Antibody edits against Marinomonas ribosome-binding factor A

This site asked one antibody to satisfy several kinds of chemistry at once: a helical face mixing acidic and nonpolar side chains, a basic patch beside it, and a largely hydrophobic strand. The target was ribosome-binding factor A from an unclassified Marinomonas, possibly a single domain of it. All structures and binding effects described here were computed, not measured.

Target sequence: MKHSKVTQKLNQKVIAAVDAVEAQLFTAVGADSIEDKKKGFLGIVYDVNFSNFPASLDVRCYFEDDTALASMKEQESLFQKKLHQQLFKRAIILKDARNNLHFYVQEPDAMHDLEGQ

Starting antibody Fv: VH: DVQLQESGPSLVKPSQTLSLTCSVTGDSITSGQWSWIRKFPGNRLEYMGYVNFIGSTYYNPSLKSRISITRDTSKNQYYLDLNSVTTEDTATYYCANKIPEYWGQGTLVTVSA VL: DIVLTQSPATLSVTPGNSVSLSCRASQSIDDNLHWYQQKSHESPRLLIKFATTLDSGIPSRFSGSGSGTDFTLSINSVETEDFGMYFCQQLDNSPWTFGGGTKLEIK

This is the structural model for those sequences.
């Protein structure tokens, strides 16, 4: 059940970890740009089922298009490691972060559906 | 050249709802995170919360139940509602992106009878 | 909540001299710290990301160092436009908190 006080506190730790990784990713995209803008990276969405935690944690990093994703694809493993580190400092241990964080391209119709959440 | 501009009333009475608008130009609020931050007299800054690219929100626990951040993607605007204000909510309110690179100019909101 | 303690509260300096501003976190925040400048009647301006990364367009006389709990913003050869408030912010744990600020003023 997602509404227990214990589950709420775990979710806040997940939020903090995901927010830290997201900020690092925004900085990495900006650092590779000639302009001082965050190009191509849109943000992170996560899902989790606390009855299968932390294995069920699904952290999805969305990029604007295939070009943006391709420019960052080689860093996917780095950000999987960053997620592991951020969760570890909060006493949440992933068995294999490669199962928990992936880079995706946002599709126009899919983004509209996500906004309705 | 992202720009953010706050608008709304400068005076609010205690127990009322403080409502502000942030107008964003040069970027779409369907990318990244869009936040509200306030600066109290005496230079104390408080991160209030954000709304992200899919419309999900985060709120500072100190403000939960009282704060609401919403958006209108067709207007490229997002909003702050802070309920049941007291004189302790008197502050300069800034809109900004989540890891504030770009800040609005700020708007002073005074809460007094 | 993570408390950030900035020191000194006020720092008086003659232009041309170099200064260092301190930010200390109540627990380790790794490199998850930003530095901001706020001049009178202006909004805050991001200077340093993640303790050491200079934001685009910021003069190279600004630099950041530190990790864990002790962080430093350094300004080599302070210029007259550098006077104002400086804030640190941690992004390691929600809520993201700010330091109380250091006022840099002309000596």
């Amino acid at each position: 059940m997602k509404h227990s006080k214990v589950t709420q506190k775990l979710n806040q730790k997940v939020i903090a970890a995901v927010d830290a990784v997201e900020a690092q990713l925004f900085t990495a995209v900006g650092a590779d740009s000639i302009e001082d803008k965050k190009k191509g990276f849109l943000g992170i969405v996560y899902d989790v089922n606390f009855s299968n935690f932390p294995a069920s944690l699904d952290v999805r990093c969305y990029f604007e298009d295939d070009t943006a994703l391709a420019s960052m694809k080689e860093q996917e493993s780095l950000f999987q490691k960053k997620l592991h580190q951020q969760l570890f400092k909060r006493a949440i241990i992933l068995k294999d972060a490669r199962n928990n964080l992936h880079f995706y391209v946002q599709e126009p119709d899919a983004m509209h559906d996500l906004e309705g959440q | 050249d992202v720009q953010l501009q706050e608008s709304g009333p400068s005076l609010v009475k205690p127990s009322q709802t403080l409502s502000l608008t942030c107008s964003v130009t040069g970027d779409s609020i369907t990318s990244g995170q869009w936040s509200w931050i306030r600066k109290f007299p005496g230079n104390r800054l408080e991160y209030m919360g954000y709304v992200n690219f899919i419309g999900s929100t985060y709120y500072n626990p100190s403000l939960k139940s009282r704060i609401s951040i919403t958006r209108d993607t067709s207007k490229n605007q997002y909003y702050l509602d802070l309920n049941s204000v007291t004189t302790e909510d008197t502050a300069t309110y800034y809109c900004a992106n989540k890891i504030p690179e770009y800040w609005g100019q700020g708007t002073l909101v005074t809460v007094s009878a | 909540d993570i408390v950030l303690t900035q020191s000194p509260a006020t720092l008086s300096v003659t232009p041309g001299n170099s200064v260092s501003l301190s930010c200390r976190a109540s627990q380790s925040i790794d490199d998850n710290l930003h530095w901001y400048q706020q001049k009178s009647h202006e909004s805050p301006r991001l200077l340093i990301k993640f303790a050491t990364t200079l934001d685009s367009g910021i003069p190279s006389r600004f630099s950041g160092s530190g990790s864990g709990t002790d962080f430093t913003l350094s300004i080599n050869s302070v210029e007259t436009e550098d006077f104002g408030m400086y804030f640190c912010q941690q992004l390691d744990n929600s809520p993201w908190t700010f330091g109380g600020g250091t006022k840099l003023e002309i000596k």

Numbering runs sequentially along each chain, without an antibody scheme. At the start, heavy K98 formed salt bridges with target D19 and E22, light D30 and D92 met the basic patch at target K89 and R90, and heavy F53 lay against the strand around target V45. Each step edited the parent, the best design up to that point, and was compared with it.

Step 1 made heavy Y58→E, which was predicted to enhance engagement with the target. The tyrosine, in CDR-H2, had held no steady contact, whereas the glutamate rested against target I15. No salt bridge appeared, so the benefit may have come from the side chain's methylene groups meeting a nonpolar neighbor. This design became the parent.

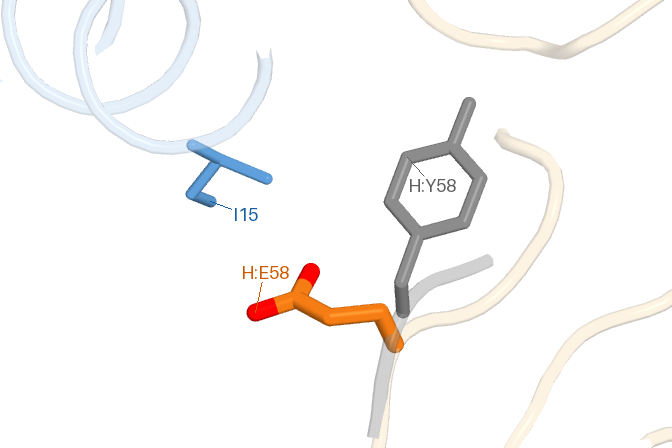
Heavy Y58→E near target I15, with the old side chain in gray, the new one in orange and target residues in blue. In every panel, a dashed line is a polar contact in that particular model; some don't hold up in repeat predictions, and the text doesn't count them.

In step 2, the heavy I54→A form gripped the target less tightly in the prediction. This CDR-H2 isoleucine had leaned on target V45, and the alanine touched target L114 instead. A lone methyl group probably covered less of the hydrophobic surface in this setting. The edit was dropped.

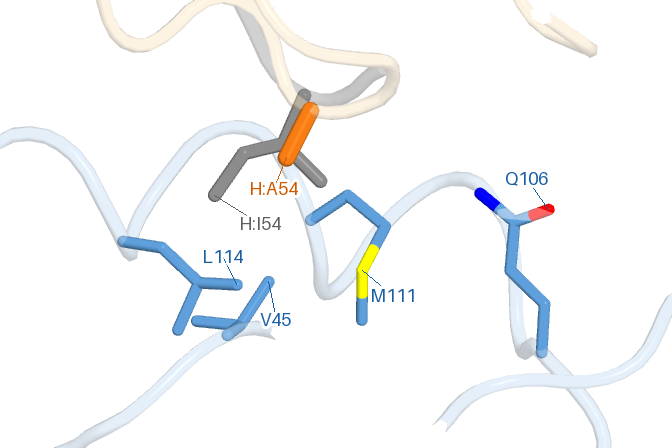
Heavy I54→A with target V45, M111 and L114.

Once step 3 introduced light F50→I + T53→S + D92→V, the predicted interaction weakened sharply, and the complex could not be modelled reliably. In the parent, light F50 covered target A23 and Q24, while light D92 formed salt bridges with target K89 and R90 and a backbone hydrogen bond to R90. Light T53 had no steady partner. Losing the acid or the ring was a plausible cause, but the step did not separate them.

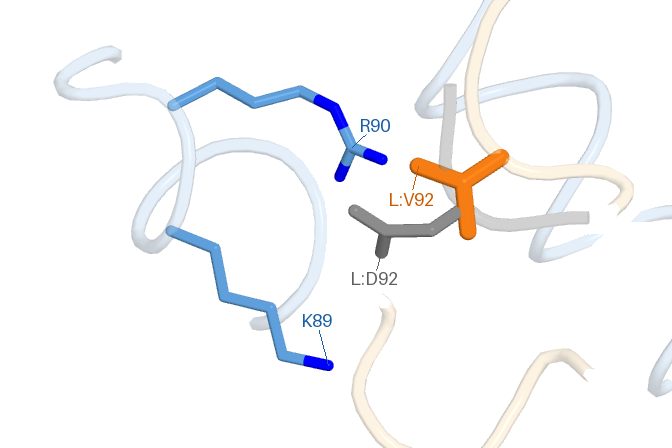
Light D92→V with target K89 and R90.

Step 4, heavy N52→W + F53→M, was computed to be strongly unfavorable for binding and left the antibody's placement uncertain. Heavy N52 had only grazed target I44, but heavy F53 had spread across target L42, G43, I44, V45 and Y62. A bulky indole next door could have crowded that contact, or flexible methionine could have filled it poorly. The parent stayed.

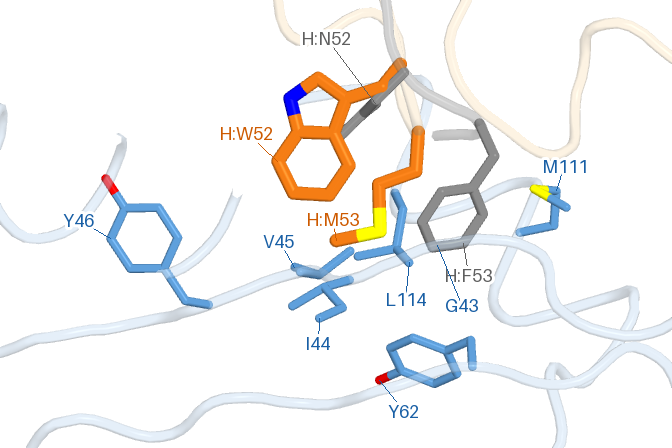
Heavy N52→W + F53→M laid onto the parent's pose, with target G43, I44, V45 and Y62.

When step 5 introduced heavy F53→W + N97→H + light L91→V, the complex was predicted to be much weaker, with no trustworthy geometry. Heavy N97 had lacked a steady contact, and light L91 had just brushed target A20. Tryptophan may have been too large for the strand site, although the other edits could have disturbed the CDR3 loops.

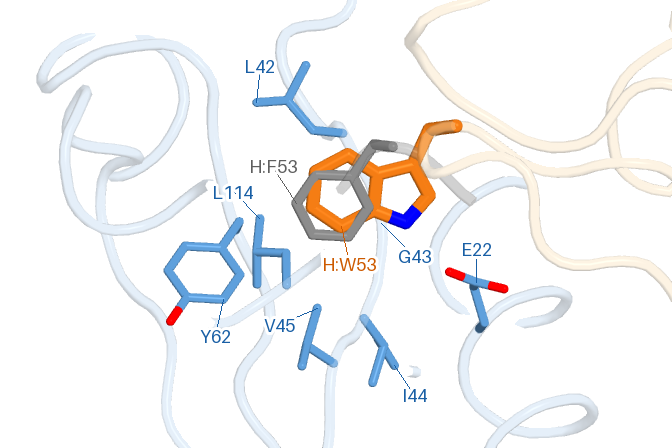
Heavy F53→W with target L42, G43, V45 and Y62.

The predicted outcome of step 6, heavy F53→L + I99→Q, was an improvement. Leucine kept the contacts with target L42, G43, V45 and Y62 but gave up I44, and glutamine in CDR-H3 lay against target F26 as isoleucine had. The pose shifted: heavy T30 gained a backbone hydrogen bond to target Q106, heavy I54 reached target M111, and heavy K98 settled against target E22, while heavy Q33 lost a hydrogen bond to the target L42 backbone. The gain may have come from this reseating, and neither edit could be credited alone. Both entered the parent.

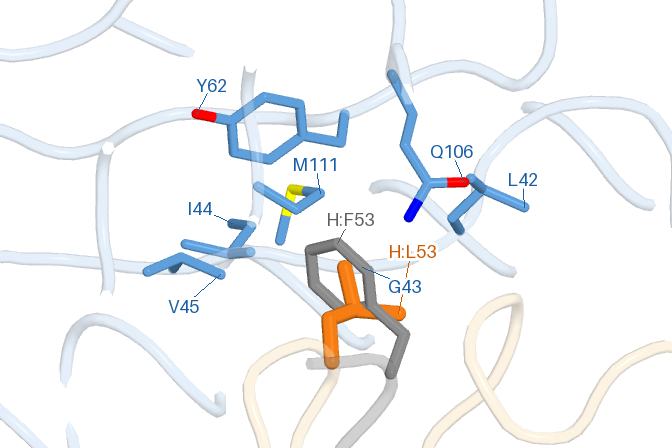
Heavy F53→L with target L42, G43, V45 and Y62.

Step 7 tried heavy Y50→H + light N93→K + S94→F, which was expected to impair engagement. Heavy Y50 had hydrogen-bonded to target D19, and the shorter histidine held no steady contact. Both CDR-L3 positions lost their faint contacts, light 93 with target A16 and R90 and light 94 with target I15 and D19. Heavy E58 also came close to target D19, putting like charges together. A new salt bridge between light D55 and target K37 apparently did not compensate, and the edits were discarded.

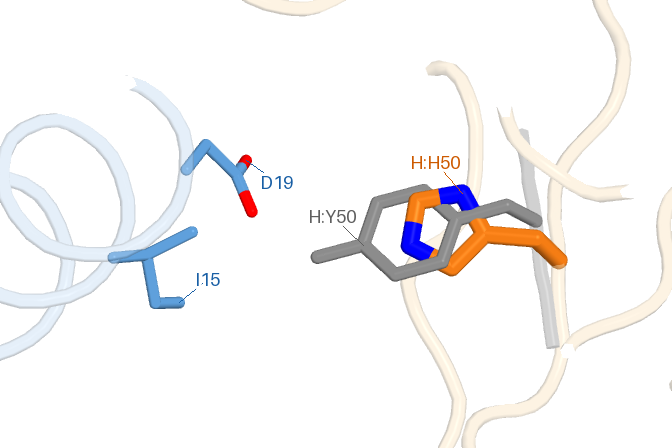
Heavy Y50→H with target I15 and D19.

In step 8, the heavy I54→T + K98→H + light N93→D form was predicted to hold the target far less tightly, and no dependable arrangement emerged. Histidine is shorter than lysine and mostly uncharged at neutral pH, so it was probably a poor partner for target D19 and E22. Threonine also put a hydroxyl where isoleucine had met target V45 and M111, and aspartate replaced a marginal contact. The blame could not be divided.

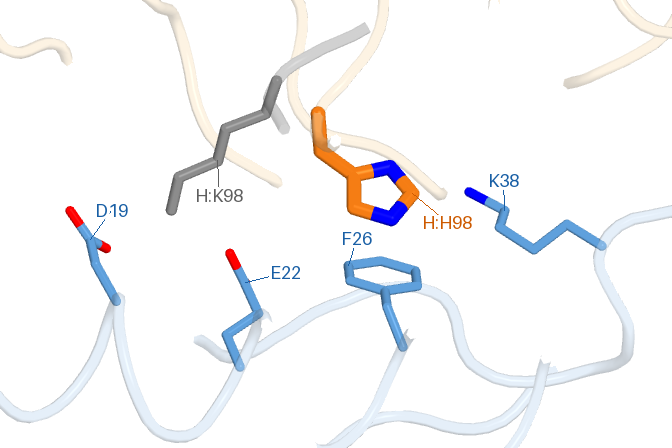
Heavy K98→H laid onto the parent's pose, with target D19 and E22.

Once step 9 introduced heavy Y102→D + light N32→Y, the computed interaction persisted essentially unaltered. Heavy 102 had no steady contact in either form. In CDR-L1, the asparagine had skimmed target Q24 and K89, whereas tyrosine pressed against target A20 and Q24 and hydrogen-bonded to Q24 and Q86. The contacts did not explain why this brought no gain, and the parent was retained.

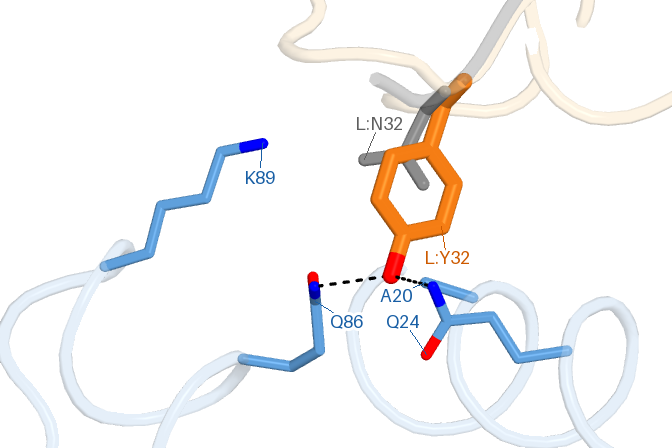
Light N32→Y with target A20, Q24 and Q86.

Step 10, heavy L53→R + I54→Y + light W96→F, was highly unfavorable for predicted binding and yielded no credible model of the complex. It placed a charge and a large ring where aliphatic side chains had covered the target strand and M111. It also shrank the light-chain ring that had rested on target D19. Burying arginine against nonpolar residues would be costly, though any of these edits could have contributed.

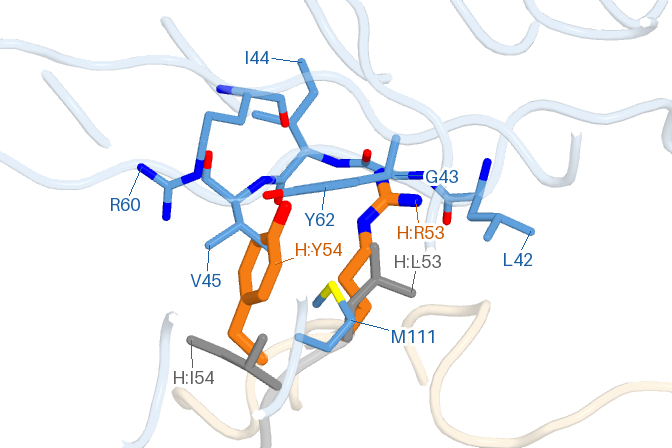
Heavy L53→R + I54→Y laid onto the parent's pose, with target L42, V45, Y62 and M111.

When step 11 introduced heavy L53→Y + light S56→D, the modelled complex was much weaker and its geometry unresolved. Light S56 had made only glancing contact with target S33, which made the leucine on the strand the likelier suspect. Phenylalanine had fitted there earlier, so tyrosine's hydroxyl may have mattered more than its ring.

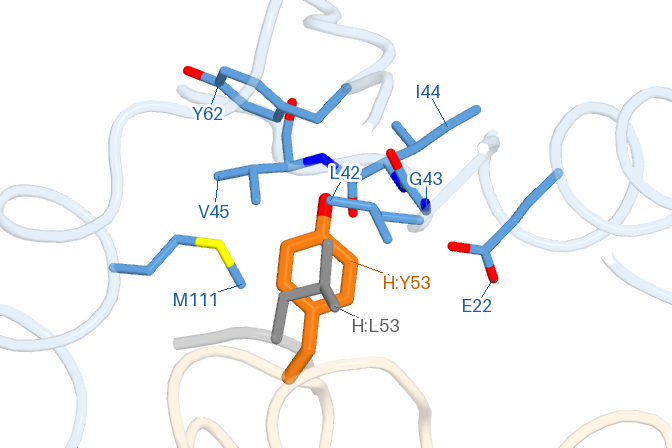
Heavy L53→Y with target L42, G43, V45 and Y62.

The computed outcome of step 12, heavy K98→N + light S56→L, was a large loss. The antibody adopted a different pose, in which the asparagine touched target A91 and I93 and the salt bridges to target D19 and E22 were gone. Light L56 found no steady partner. This suggested that the lysine's charge had helped fix the antibody's position on the helix.

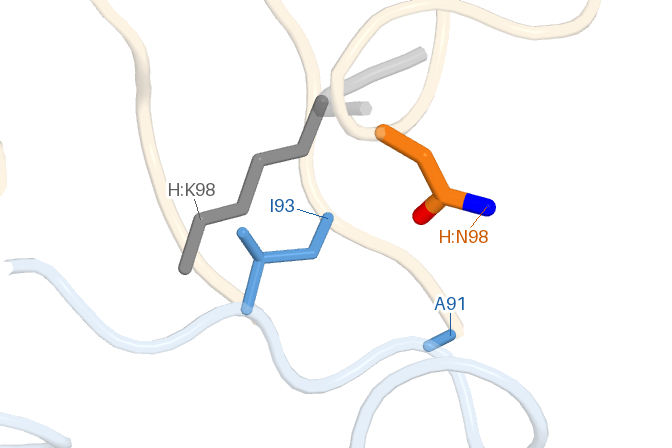
Heavy K98→N with target A91 and I93, the parent laid onto the new pose.

Step 13 combined heavy I54→A + P100→L + light N93→W, and engagement was predicted to be enhanced. Light N93 had scarcely reached target A16 and R90, but tryptophan lay across target Q12, K13, A16 and R90, where a broad ring could cover the aliphatic parts of long polar side chains. Heavy A54 kept target V45 and lost M111, and heavy 100 made no steady contact before or after. Heavy Q99 gained a hydrogen bond to target E22 and a contact with A23. Since heavy I54→A had been a loss alone in step 2, its companions or the changed parent presumably made the difference. All three edits were carried forward.

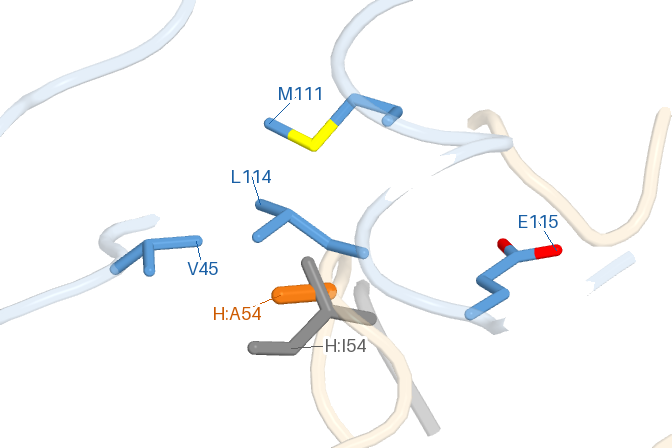
Heavy I54→A with target V45, M111 and L114.

In step 14, the heavy G26→I + L53→V + light D30→E form had a much looser predicted grip. Leucine had sat firmly against target L42, G43, V45, Y62 and M111, whereas valine only grazed L42, G43, V45 and Q106. Light E30 preserved the salt bridge to target K89, heavy 26 still had no steady contact, and light W93 lost target A16. Valine's shorter reach was the most visible explanation, though replacing glycine could also have strained CDR-H1.

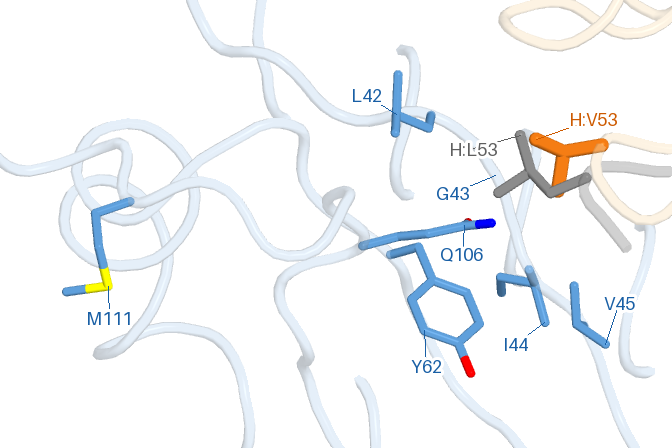
Heavy L53→V with target L42, G43, V45 and Q106.

Once step 15 introduced heavy L53→Y + light D30→V, the predicted interaction weakened greatly, and the antibody could not be placed with confidence. Tyrosine again replaced the leucine on the strand, while valine removed the charge that had paired with target K89. The resemblance to step 11 cast suspicion on tyrosine without isolating it.

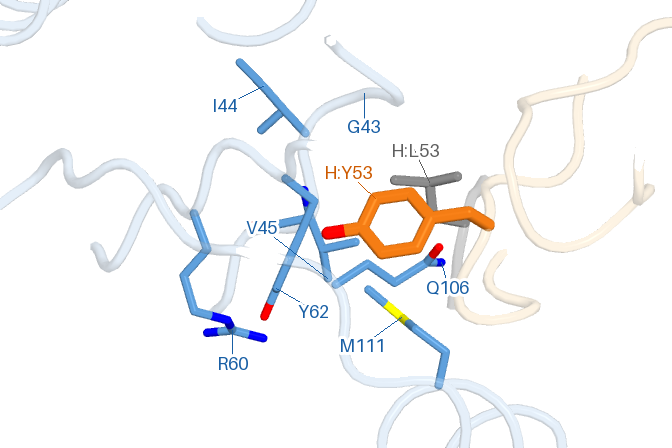
Heavy L53→Y laid onto the parent's pose, with target G43, V45, Y62 and M111.

Step 16, heavy L53→F + K98→L, was calculated to be very unfavorable for binding, and no reliable pose was found. Phenylalanine restored a residue that had covered the strand in the starting design. Suspicion therefore fell mainly on heavy L98, which could not form the lysine's salt bridges to target D19 and E22.

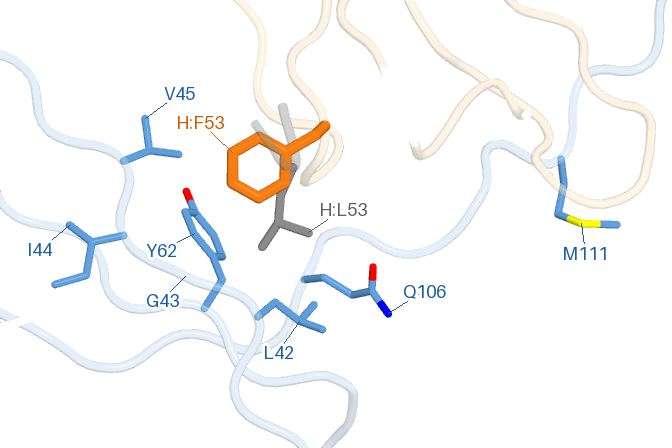
Heavy L53→F with target L42, G43, V45 and Y62.

When step 17 introduced light F50→Y + W93→E, the complex was predicted to be far weaker. Tyrosine in CDR-L2 kept target A23 but lost Q24 and T27, and glutamate reduced the tryptophan's broad contact to a faint one with target A16. Heavy K98 no longer nestled against target E22, nor heavy Q99 against A23. Either the added hydroxyl or the new charge may have unsettled the fit along the helix. The parent stayed.

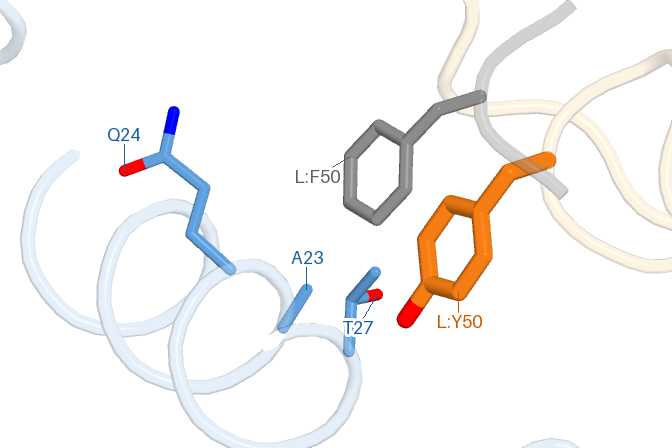
Light F50→Y with target A23, Q24 and T27.

The predicted outcome of step 18, light D92→E + W93→A, was no appreciable change. Glutamate kept the salt bridges to target K89 and R90 and the backbone hydrogen bond to R90, while alanine only brushed target A16. The tryptophan's extensive contacts thus seemed dispensable, unless the glutamate compensated, so its removal alone was a doubtful explanation for step 17. The edits were not adopted.

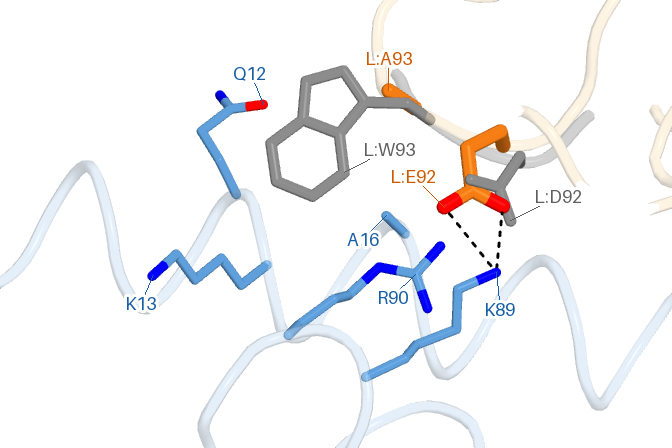
Light D92→E + W93→A with target Q12, K13, A16, K89 and R90.

The best design was that of step 13, carrying heavy F53→L + I54→A + Y58→E + I99→Q + P100→L + light N93→W. It was predicted to bind far better than the start, with a confidently modelled interface.

Its sequence: VH: DVQLQESGPSLVKPSQTLSLTCSVTGDSITSGQWSWIRKFPGNRLEYMGYVNLAGSTEYNPSLKSRISITRDTSKNQYYLDLNSVTTEDTATYYCANKQLEYWGQGTLVTVSA VL: DIVLTQSPATLSVTPGNSVSLSCRASQSIDDNLHWYQQKSHESPRLLIKFATTLDSGIPSRFSGSGSGTDFTLSINSVETEDFGMYFCQQLDWSPWTFGGGTKLEIK

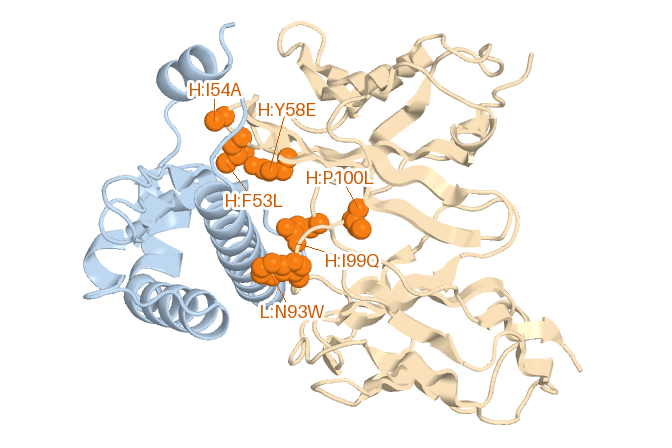
The final complex, with the target in pale blue, the antibody in pale orange and side chains that differ from the start as orange spheres.

The predictions favored lysine at heavy 98 facing target D19 and E22, and a nonpolar side chain of leucine's reach at heavy 53 against the target strand and Y62, where phenylalanine also served. They favored acids at light 30 and 92 for target K89 and R90, with either aspartate or glutamate tolerated at 92. Along the helix, the preferred design had heavy E58 on target I15, heavy Y50 and light W96 at D19, heavy Q99 at E22, A23 and F26, and light F50 over A23, Q24 and T27. Heavy 54 and light 93 accepted alanine in some combinations.

The predictions disfavored designs that neutralized heavy 98 or the light-chain acids, replaced heavy Y50 or light F50, or put valine, methionine, arginine, tyrosine or tryptophan at heavy 53. These warnings all came from combined edits, so each remained an inference. Added contacts did not by themselves ensure better predicted binding, and the favored designs all kept the charge pairs and the strand contact together.